The target is a phosphotriesterase-related protein from Actinomycetota.

Target sequence: MNRRLPTGLVDTHVHTAPDVIPRLMTDSQLAAAVDAAGYRAVVLKSHHTVTAARATMAQEHAVDAQILGGAVLNVQATGGINPHAVDTALRLGGRVIWMPTITAANQVRHAAEKGITSGNLQRLGRIEGPGLSVLDDEGRPTADVCRVLDLVAAAGATLATGHIGPAEIMQVVPEARRRGVPNVLVTHPEHSCVGLGLDDQLELAGLGGVWFERVFAVTLPTSDEVPLQSIAEAIRTVGVDSTVMATDFGQAHNVSPVVGLQQYVDAMRDRGFSQADIEAMTVHNPSEALALDAPARAAEAGT

Starting minibinder sequence: HDRDDERREELRQLLQALRAIGADSDDAEELIELLEEALDSGEDIDAASSSKYKKLIKAAQKFIKEYNEFNS

Backbone model:
């Protein structure tokens, strides 16, 4: 029984301070922790700030691990779906550009359906209006989305789907691949705000260059309580080769992301995944999804 | 016994999460106070007396889940 984590782990989804809400760790603290644990890389995500420059500064605290960031296309972070903010984030070394999350029209609709109201949202900021649509009236990616896709493709960066809904995912992901975006991360398809069904995941997997970021956080009692067995079944149905295991940790009440990823790996080992499967999902697939073996294109292009 | 200990640990984890969030809402403060009272009471919080503690656990979980909805 292999109890050791693989060497060269990659966590594609961690929230850190500074943020508008408390976070367990700062950028610098996470950088030092993952470096000491022998990670290959970690990706800093924020709903409210661009993390591209934050990751560059946090890199000073990691000798071997790459500390990566990007931009989430929320009203608060970038003014919405903003190609100028994307261009800047990519020139700053941003590796991941996420479609909207907290300001996605899908997220606003999902929150309304759940009856989420004012009291709990004071610390999350206001959500005004219907949120950001990534599709036009004809059901196609908007002109601004397409400009973002072209910028991401030119930089050789990764597009992540954030909290857009299934219909939006099924339009945006094929368009990103057609425009030459080399890697697409489908953000936590098991989370109730996303809820991408397995048949759609299978269809997207057939495109190549598409990975499903299955996060540990959705299994917690403080989240959707998705059974770990359901995640194991999704991996077997859609494929180990297209799965990225990540934490989506960083809440002040979480254990550290390093501890969390260990727990998640142990849970998948208990469900019969081999060491090679674990290495694929925690090292090789996320390394490919982030193009970690590719030359740095953004710095050359920005000169 | 094991069931009561498990429930107490659940209450402690919820209390710890609410404190760590640092929510400055009246709802969060009320939940914190009720959880503190439950843990301090020494009552058996297992199934026999469980209706009020099940409601408290559910309310605390609901608050935290709604908070987490926007932070994943």
């Amino acid at each position: 029984m292999n109890r050791r984590l693989p060497t060269g782990l990659v966590d594609t989804h961690v929230h850190t301070a500074p943020d508008v809400i408390p976070r367990l760790m700062t950028d610098s603290q996470l950088a030092a922790a993952v470096d000491a644990a022998g990670y290959r890389a970690v990706v800093l995500k924020s709903h409210h700030t661009v993390t591209a420059a934050r990751a560059t500064m946090a890199q000073e605290h990691a000798v071997d691990a790459q500390i990566l960031g990007g931009a989430v296309l929320n009203v608060q972070a970038t003014g919405g779906i903003n190609p100028h903010a994307v261009d800047t984030a990519l020139r700053l070394g941003g590796r991941v550009i996420w479609m909207p999350t907290i300001t996605a029209a899908n997220q606003v609709r999902h929150a309304a359906e759940k009856g989420i109201t004012s009291g709990n949202l004071q610390r999350l900021g206001r959500i005004e209006g219907p949120g950001l649509s990534v599709l036009d009236d004809e059901g196609r990616p908007t002109a601004d989305v397409c400009r973002v896709l072209d910028l991401v493709a030119a930089a050789g960066a990764t597009l992540a789907t954030g909290h857009i809904g299934p219909a939006e995912i099924m339009q945006v992901v094929p368009e990103a691949r057609r425009r030459g975006v080399p890697n697409v991360l489908v953000t936590h398809p098991e989370h109730s705000c996303v809820g991408l069904g397995l048949d759609d995941q299978l269809e997207l997997a057939g495109l190549g260059g598409v990975w499903f970021e299955r996060v540990f956080a959705v299994t917690l009692p403080t989240s959707d309580e998705v059974p770990l067995q359901s995640i194991a079944e999704a991996i077997r149905t859609v494929g180990v080769d297209s799965t990225v295991m990540a934490t989506d940790f960083g809440q002040a009440h979480n254990v550290s992301p390093v501890v969390g990823l260990q727990q998640y790996v142990d849970a998948m080992r208990d469900r019969g995944f081999s060491q090679a499967d674990i290495e694929a999902m925690t090292v090789h697939n996320p390394s490919e999804a982030l193009a970690l073996d590719a030359p740095a294109r953004a710095a050359e292009a920005g000169t | 016994h094991d069931r009561d200990d498990e429930r107490r640990e659940e209450l402690r984890q919820l209390l710890q999460a609410l404190r760590a969030i640092g929510a400055d809402s009246d709802d969060a403060e009320e939940l914190i106070e009720l959880l503190e009272e439950a843990l301090d009471s020494g009552e058996d919080i297992d199934a026999a007396s469980s209706s009020k503690y099940k409601k408290l656990i559910k309310a605390a979980q609901k608050f935290i889940k709604e908070y987490n909805e926007f932070n994943s």

All structures and changes in binding described here are computer predictions, not laboratory measurements.

## Design 1

Q: What does Q16R, in the binder's first helix, do?

A: Predicted binding is about the same as for the starting sequence, which remains the reference, the best design so far. Neither glutamine nor arginine keeps a steady contact with the target, so the added charge has no evident partner.

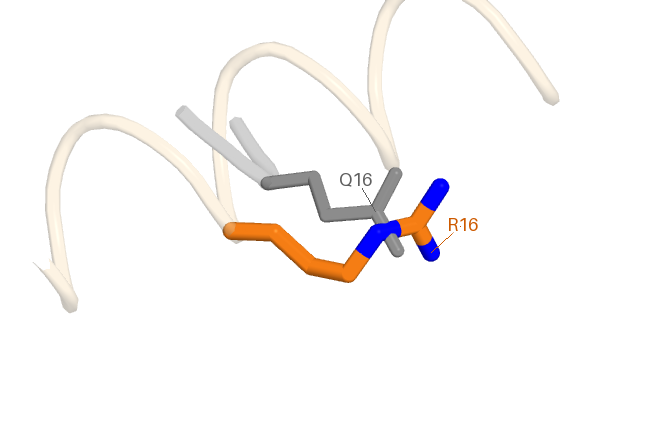
Q16R, with the old side chain gray and the new one orange; target residues, blue in close-ups, are too distant to appear here. Here and below, any dashes link polar atoms that lie close in one sampled model; the text follows the consensus of the predictions, so the two can differ.

## Design 2

Q: What about A23Y in helix 1 together with Q61L in helix 3?

A: The modelled interaction is essentially unchanged, and neither mutation is kept. The original residues have no lasting target contact, whereas Y23 grazes target R123 and L61 rests against target P221. Leucine suits a nonpolar proline ring, but the pair brings no net benefit.

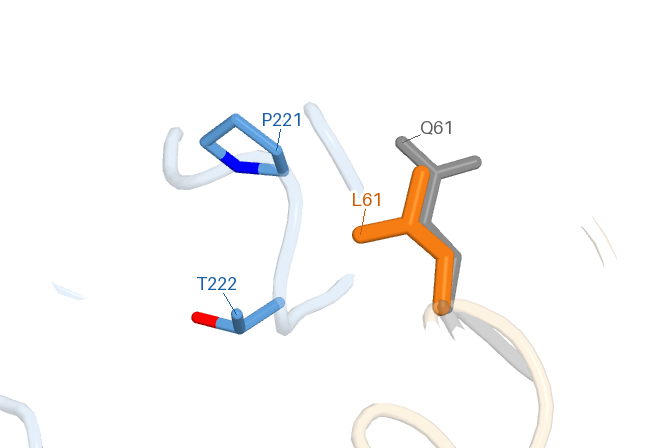
Q61L beside target P221 and T222.

## Design 3

Q: How does the binder fare with A20D and D24K in helix 1, plus I64V in helix 3?

A: It is predicted to bind more weakly, so the reference stands. In the reference, binder A20 lies against target A252 and H253, binder D24 forms a salt bridge with target R123, and binder I64 touches target T222. The mutant cannot be placed reliably. Burying an aspartate, facing arginine with lysine or shortening the isoleucine could each be responsible.

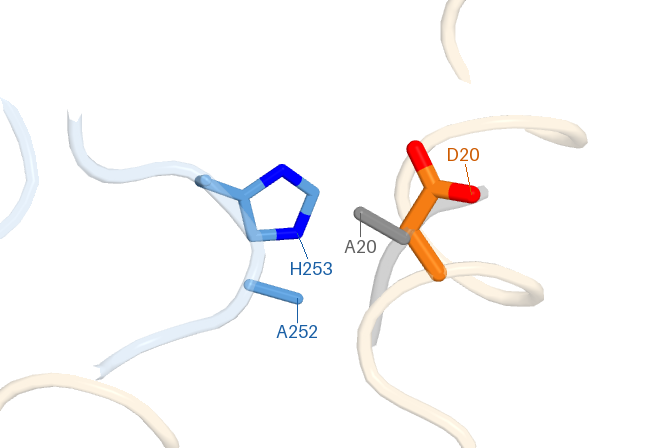
A20D with target A252 and H253.

## Design 4

Q: Does S72V, at the tip of the binder's C-terminal loop, make a difference?

A: Predicted binding stays about level, and the mutation is set aside. Valine retains serine's backbone hydrogen bond to target H47, adds one to H163 and nestles against H188 and H191. Meanwhile binder N68 loses its hydrogen bond and packing with target Q251, which may cancel the gain.

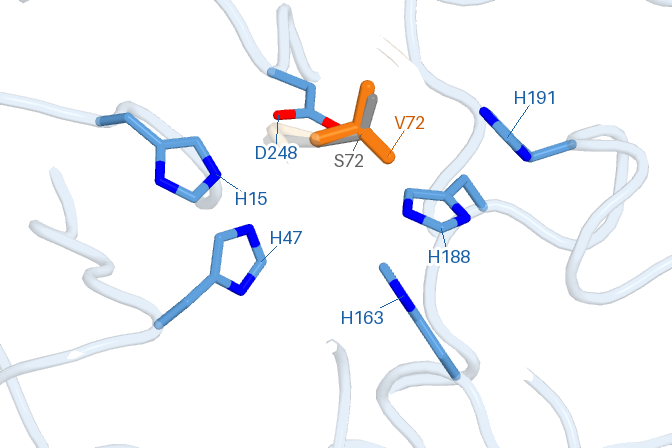
S72V among target H15, H47, H163, H188, H191 and D248.

## Design 5

Q: What happens when D24T in helix 1 joins F63K and E66W in helix 3?

A: The modelled interaction gets weaker, and all three are dropped. Threonine cannot replace binder D24's salt bridge to target R123. Lysine brings a charge where binder F63 meets target N120, and tryptophan adds bulk where binder E66 meets target I116. With no dependable arrangement for the new complex, no single cause can be picked out.

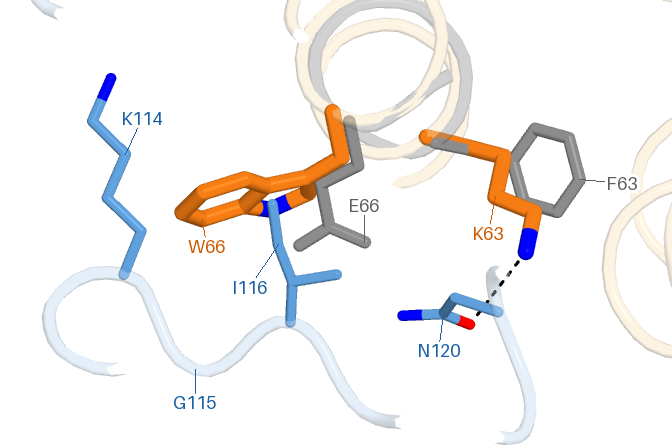
E66W and F63K near target K114, G115, I116 and N120.

## Design 6

Q: What is the effect of F63L alone, in helix 3?

A: The design is predicted to bind about as tightly as the reference, which keeps F63. Leucine gives up the packing and backbone hydrogen bond with target N120. Binder N68 and F70 also shed some contacts, while binder S72 gains a hydrogen bond to target H191. The aromatic ring at position 63 therefore seems dispensable.

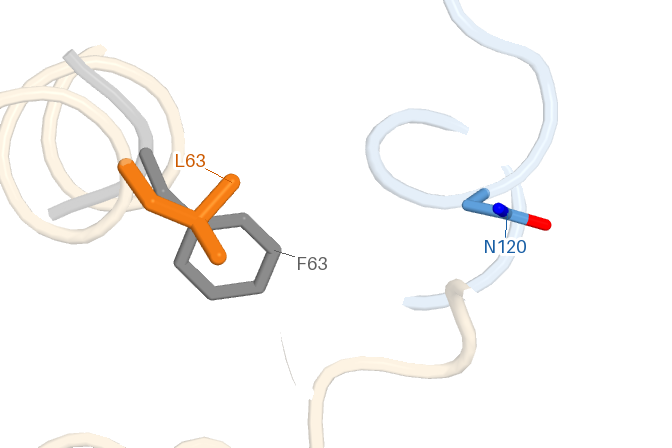
F63L next to target N120.

## Design 7

Q: How does N71S, in the binder's terminal loop, turn out?

A: Predicted binding is stronger, and this design becomes the reference. Asparagine simply leans on target I21. Serine instead touches target L124, hydrogen bonds to Q251 and uses its backbone to bond with R23 and Q251. Binder S72 also gains a hydrogen bond to target Q251, although binder N68 stops packing there. The smaller residue may let the loop settle closer to these polar partners.

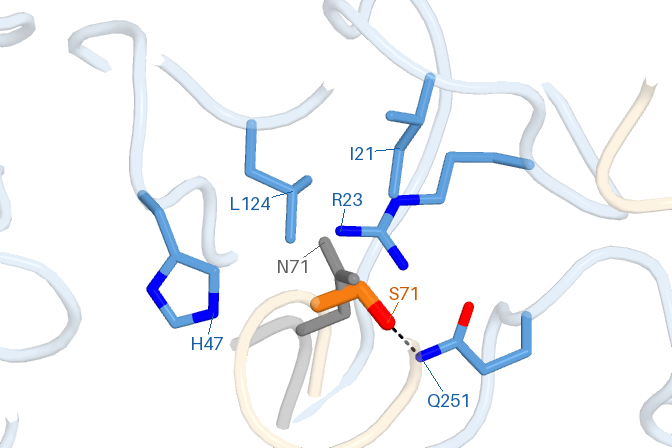
N71S with target I21, R23, H47, L124 and Q251.

## Design 8

Q: What follows from pairing F63S and K65H in helix 3?

A: This pair is predicted to bind more weakly and is not retained. In the reference, binder F63 contacts target N120, while binder K65 runs along target T222 and S223 and forms a salt bridge with E225. Serine offers less surface, and a mostly neutral histidine would probably forfeit the bridge. Either could matter, but the mutant's position on the target is uncertain.

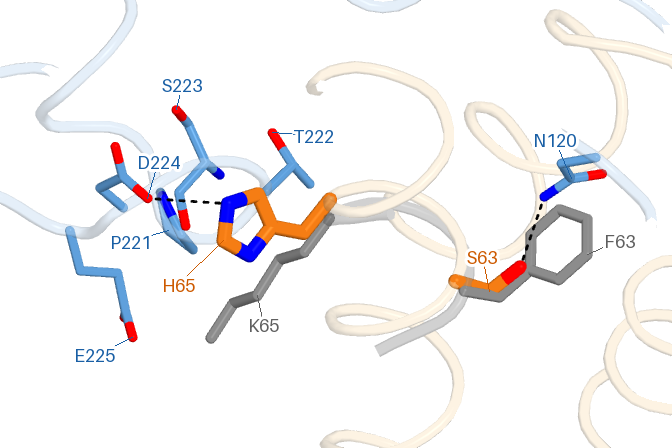
K65H and F63S with target N120 and the stretch from P221 to E225.

## Design 9

Q: What does F70T do in the terminal loop?

A: Predicted binding is weaker, so F70 stays. Its ring sits among target I102, Q107, A111, I116, L121 and L124, a largely hydrophobic pocket. The mutant yields no trustworthy binding geometry, plausibly because threonine is too small and polar to fill that space.

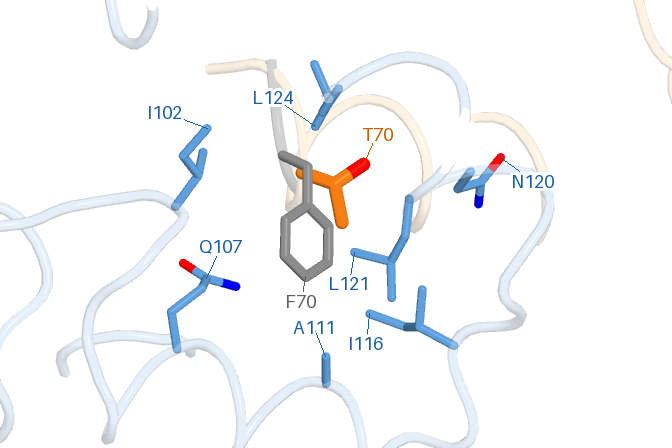
F70T amid target I102, Q107, A111, I116, L121 and L124.

## Design 10

Q: And if the loop takes S71D and S72V together?

A: The modelled interaction gets stronger, and both mutations enter the reference. Binder D71 preserves serine's hydrogen bonding to target Q251, trades the backbone bond to R23 for a salt bridge, bonds to H47 and touches I21 in place of L124. Binder V72 loses serine's bond to target Q251, but its backbone now reaches K45 and H163 as well as H47, and it packs against H163, H188 and H191.

The binder also shifts. Its Q61 meets target P221 and T222 and its I64 meets target H253, while its A20 and D24 leave target A252 and R123, respectively. Since S72V alone is neutral in design 4, the new charge pairing may be important, either by itself or together with the valine.

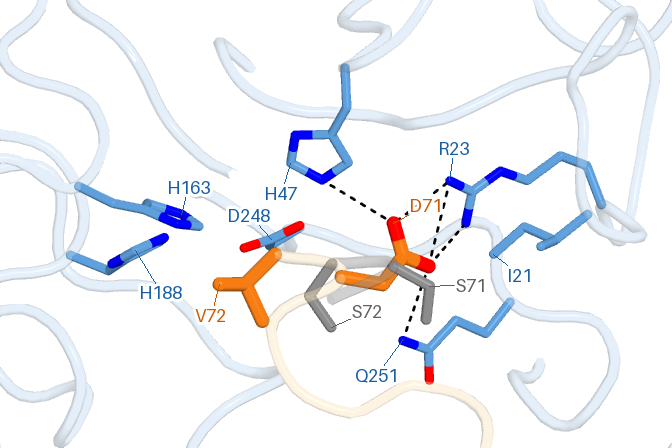
S71D and S72V with target I21, R23, H47, H163, H188, D248 and Q251.

## Design 11

Q: How does the new reference respond to Q61A in helix 3?

A: With alanine it is predicted to bind more weakly, so glutamine remains. Binder Q61 spans target P221 and T222, whereas alanine reaches only P221. The longer side chain appears to supply useful packing in the shifted arrangement.

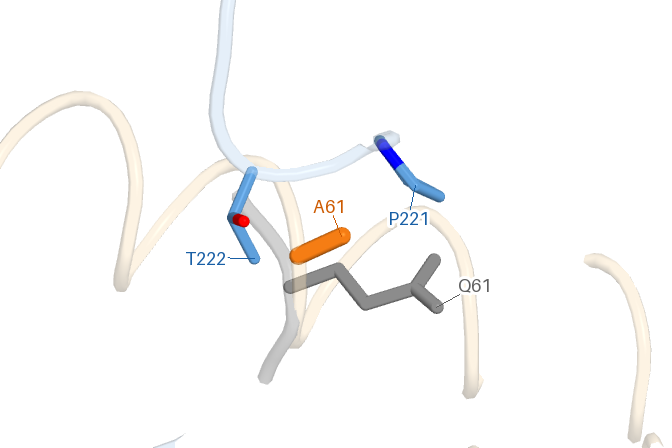
Q61A beside target P221 and T222.

## Design 12

Q: What comes of combining Q16R in helix 1, K55R in helix 3 and E69A in the loop?

A: The binder is predicted to bind more tightly, and all three are carried forward. Position 16, previously out of contact, now brushes target A252 and N254, while position 55 still has no steady partner. Binder A69 gives up glutamate's salt bridge to target K114 and contact with I116, gaining packing and a backbone hydrogen bond with S118.

Nearby, binder Y67 leaves target R123 to lie against N120, with a hydrogen bond between their backbones. Alanine may allow a closer backbone fit, though E69A is not tested alone.

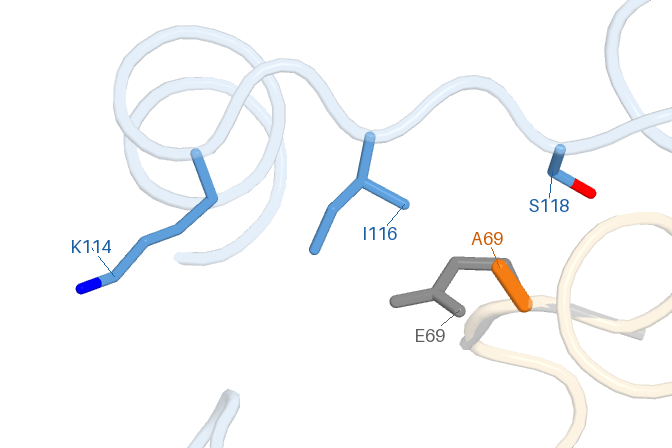
E69A with target K114, I116 and S118.

## Design 13

Q: With those mutations in place, what does Q61A do in helix 3?

A: Once again the modelled interaction gets weaker, and the reference keeps Q61. As before, alanine holds on to target P221 but loses T222. The same result in two backgrounds supports the idea that side-chain reach matters here.

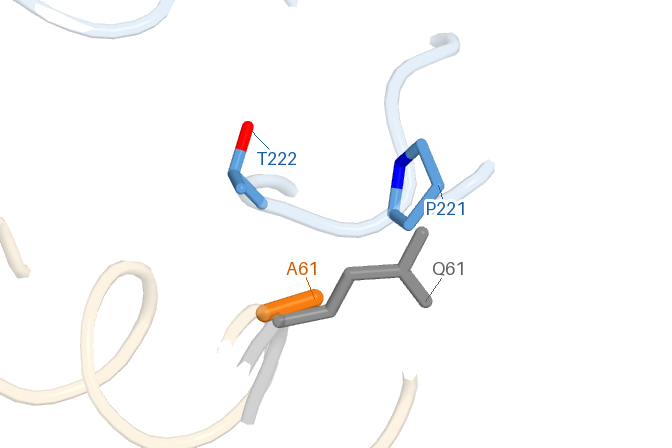
Q61A with target P221 and T222.

## Design 14

Q: What is the result of A17Y in helix 1?

A: Predicted binding is weaker, and tyrosine is not adopted. Both residues lie against target A252 and H253. Elsewhere, binder I21 gains contact with target P22, and binder D71 loses contact with target I21. These contacts do not clearly explain the result, though the large ring may crowd a tight spot.

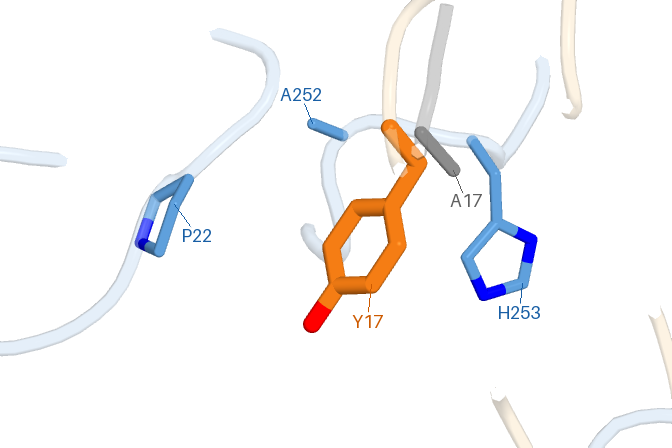
A17Y near target P22, A252 and H253.

## Design 15

Q: What about A17G at the same position?

A: This design is predicted to bind more tightly and becomes the reference. Where alanine presses against target A252 and H253, glycine only skims them, and binder R16 gains packing with target L24. Glycine usually costs helix stability, but removing the methyl group may give neighbouring residues room to settle. That reading also fits the result with tyrosine.

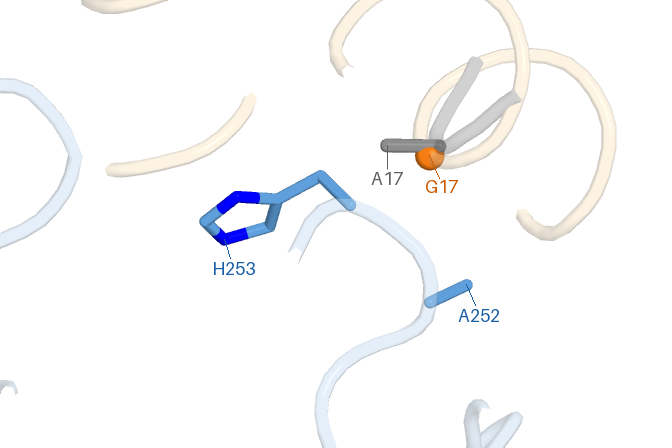
A17G beside target A252 and H253.

## The overall best design

Design 15 is the best, carrying Q16R, A17G, K55R, E69A, N71D (by way of serine) and S72V. Its predicted binding is far stronger than that of the starting binder, and its interface is modelled with confidence.

Final sequence: HDRDDERREELRQLLRGLRAIGADSDDAEELIELLEEALDSGEDIDAASSSKYKRLIKAAQKFIKEYNAFDV

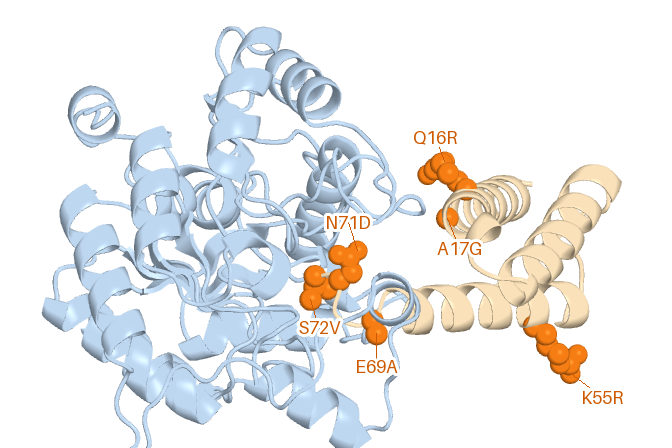
The whole final complex, with the target pale blue, the binder pale orange and side chains that differ from the start as orange spheres.

## What this target wants from a binder

The predictions favor an interface centred on the binder's terminal loop. Position 70 suits a large hydrophobic ring, with F70 finally lying among target Q107, H110, A111, I116 and C193. Aspartate at 71 pairs with target R23 and hydrogen bonds to H47 and Q251. Alongside it, a compact valine at 72 fits against target H163, H188, H191 and D248 while its backbone supplies hydrogen bonds. Alanine at 69, favored as part of a combination, accompanies backbone bonding from binder Y67 and A69 to the target's S118 to N120 stretch.

The helices provide support. Binder Q61, I64 and K65 cover target P221 to S223, with position 61 apparently needing more reach than alanine offers. In helix 1, glycine is favored at 17, next to an R16 that ends up hydrogen bonding to the backbone of target A252 and N254.

The predictions argue against bulk at binder position 17, alanine at 61 and a small polar residue at 70. They also disfavor the combinations that replace D24 or put a polar residue at 63, although the individual mutations in those sets cannot be assigned the blame.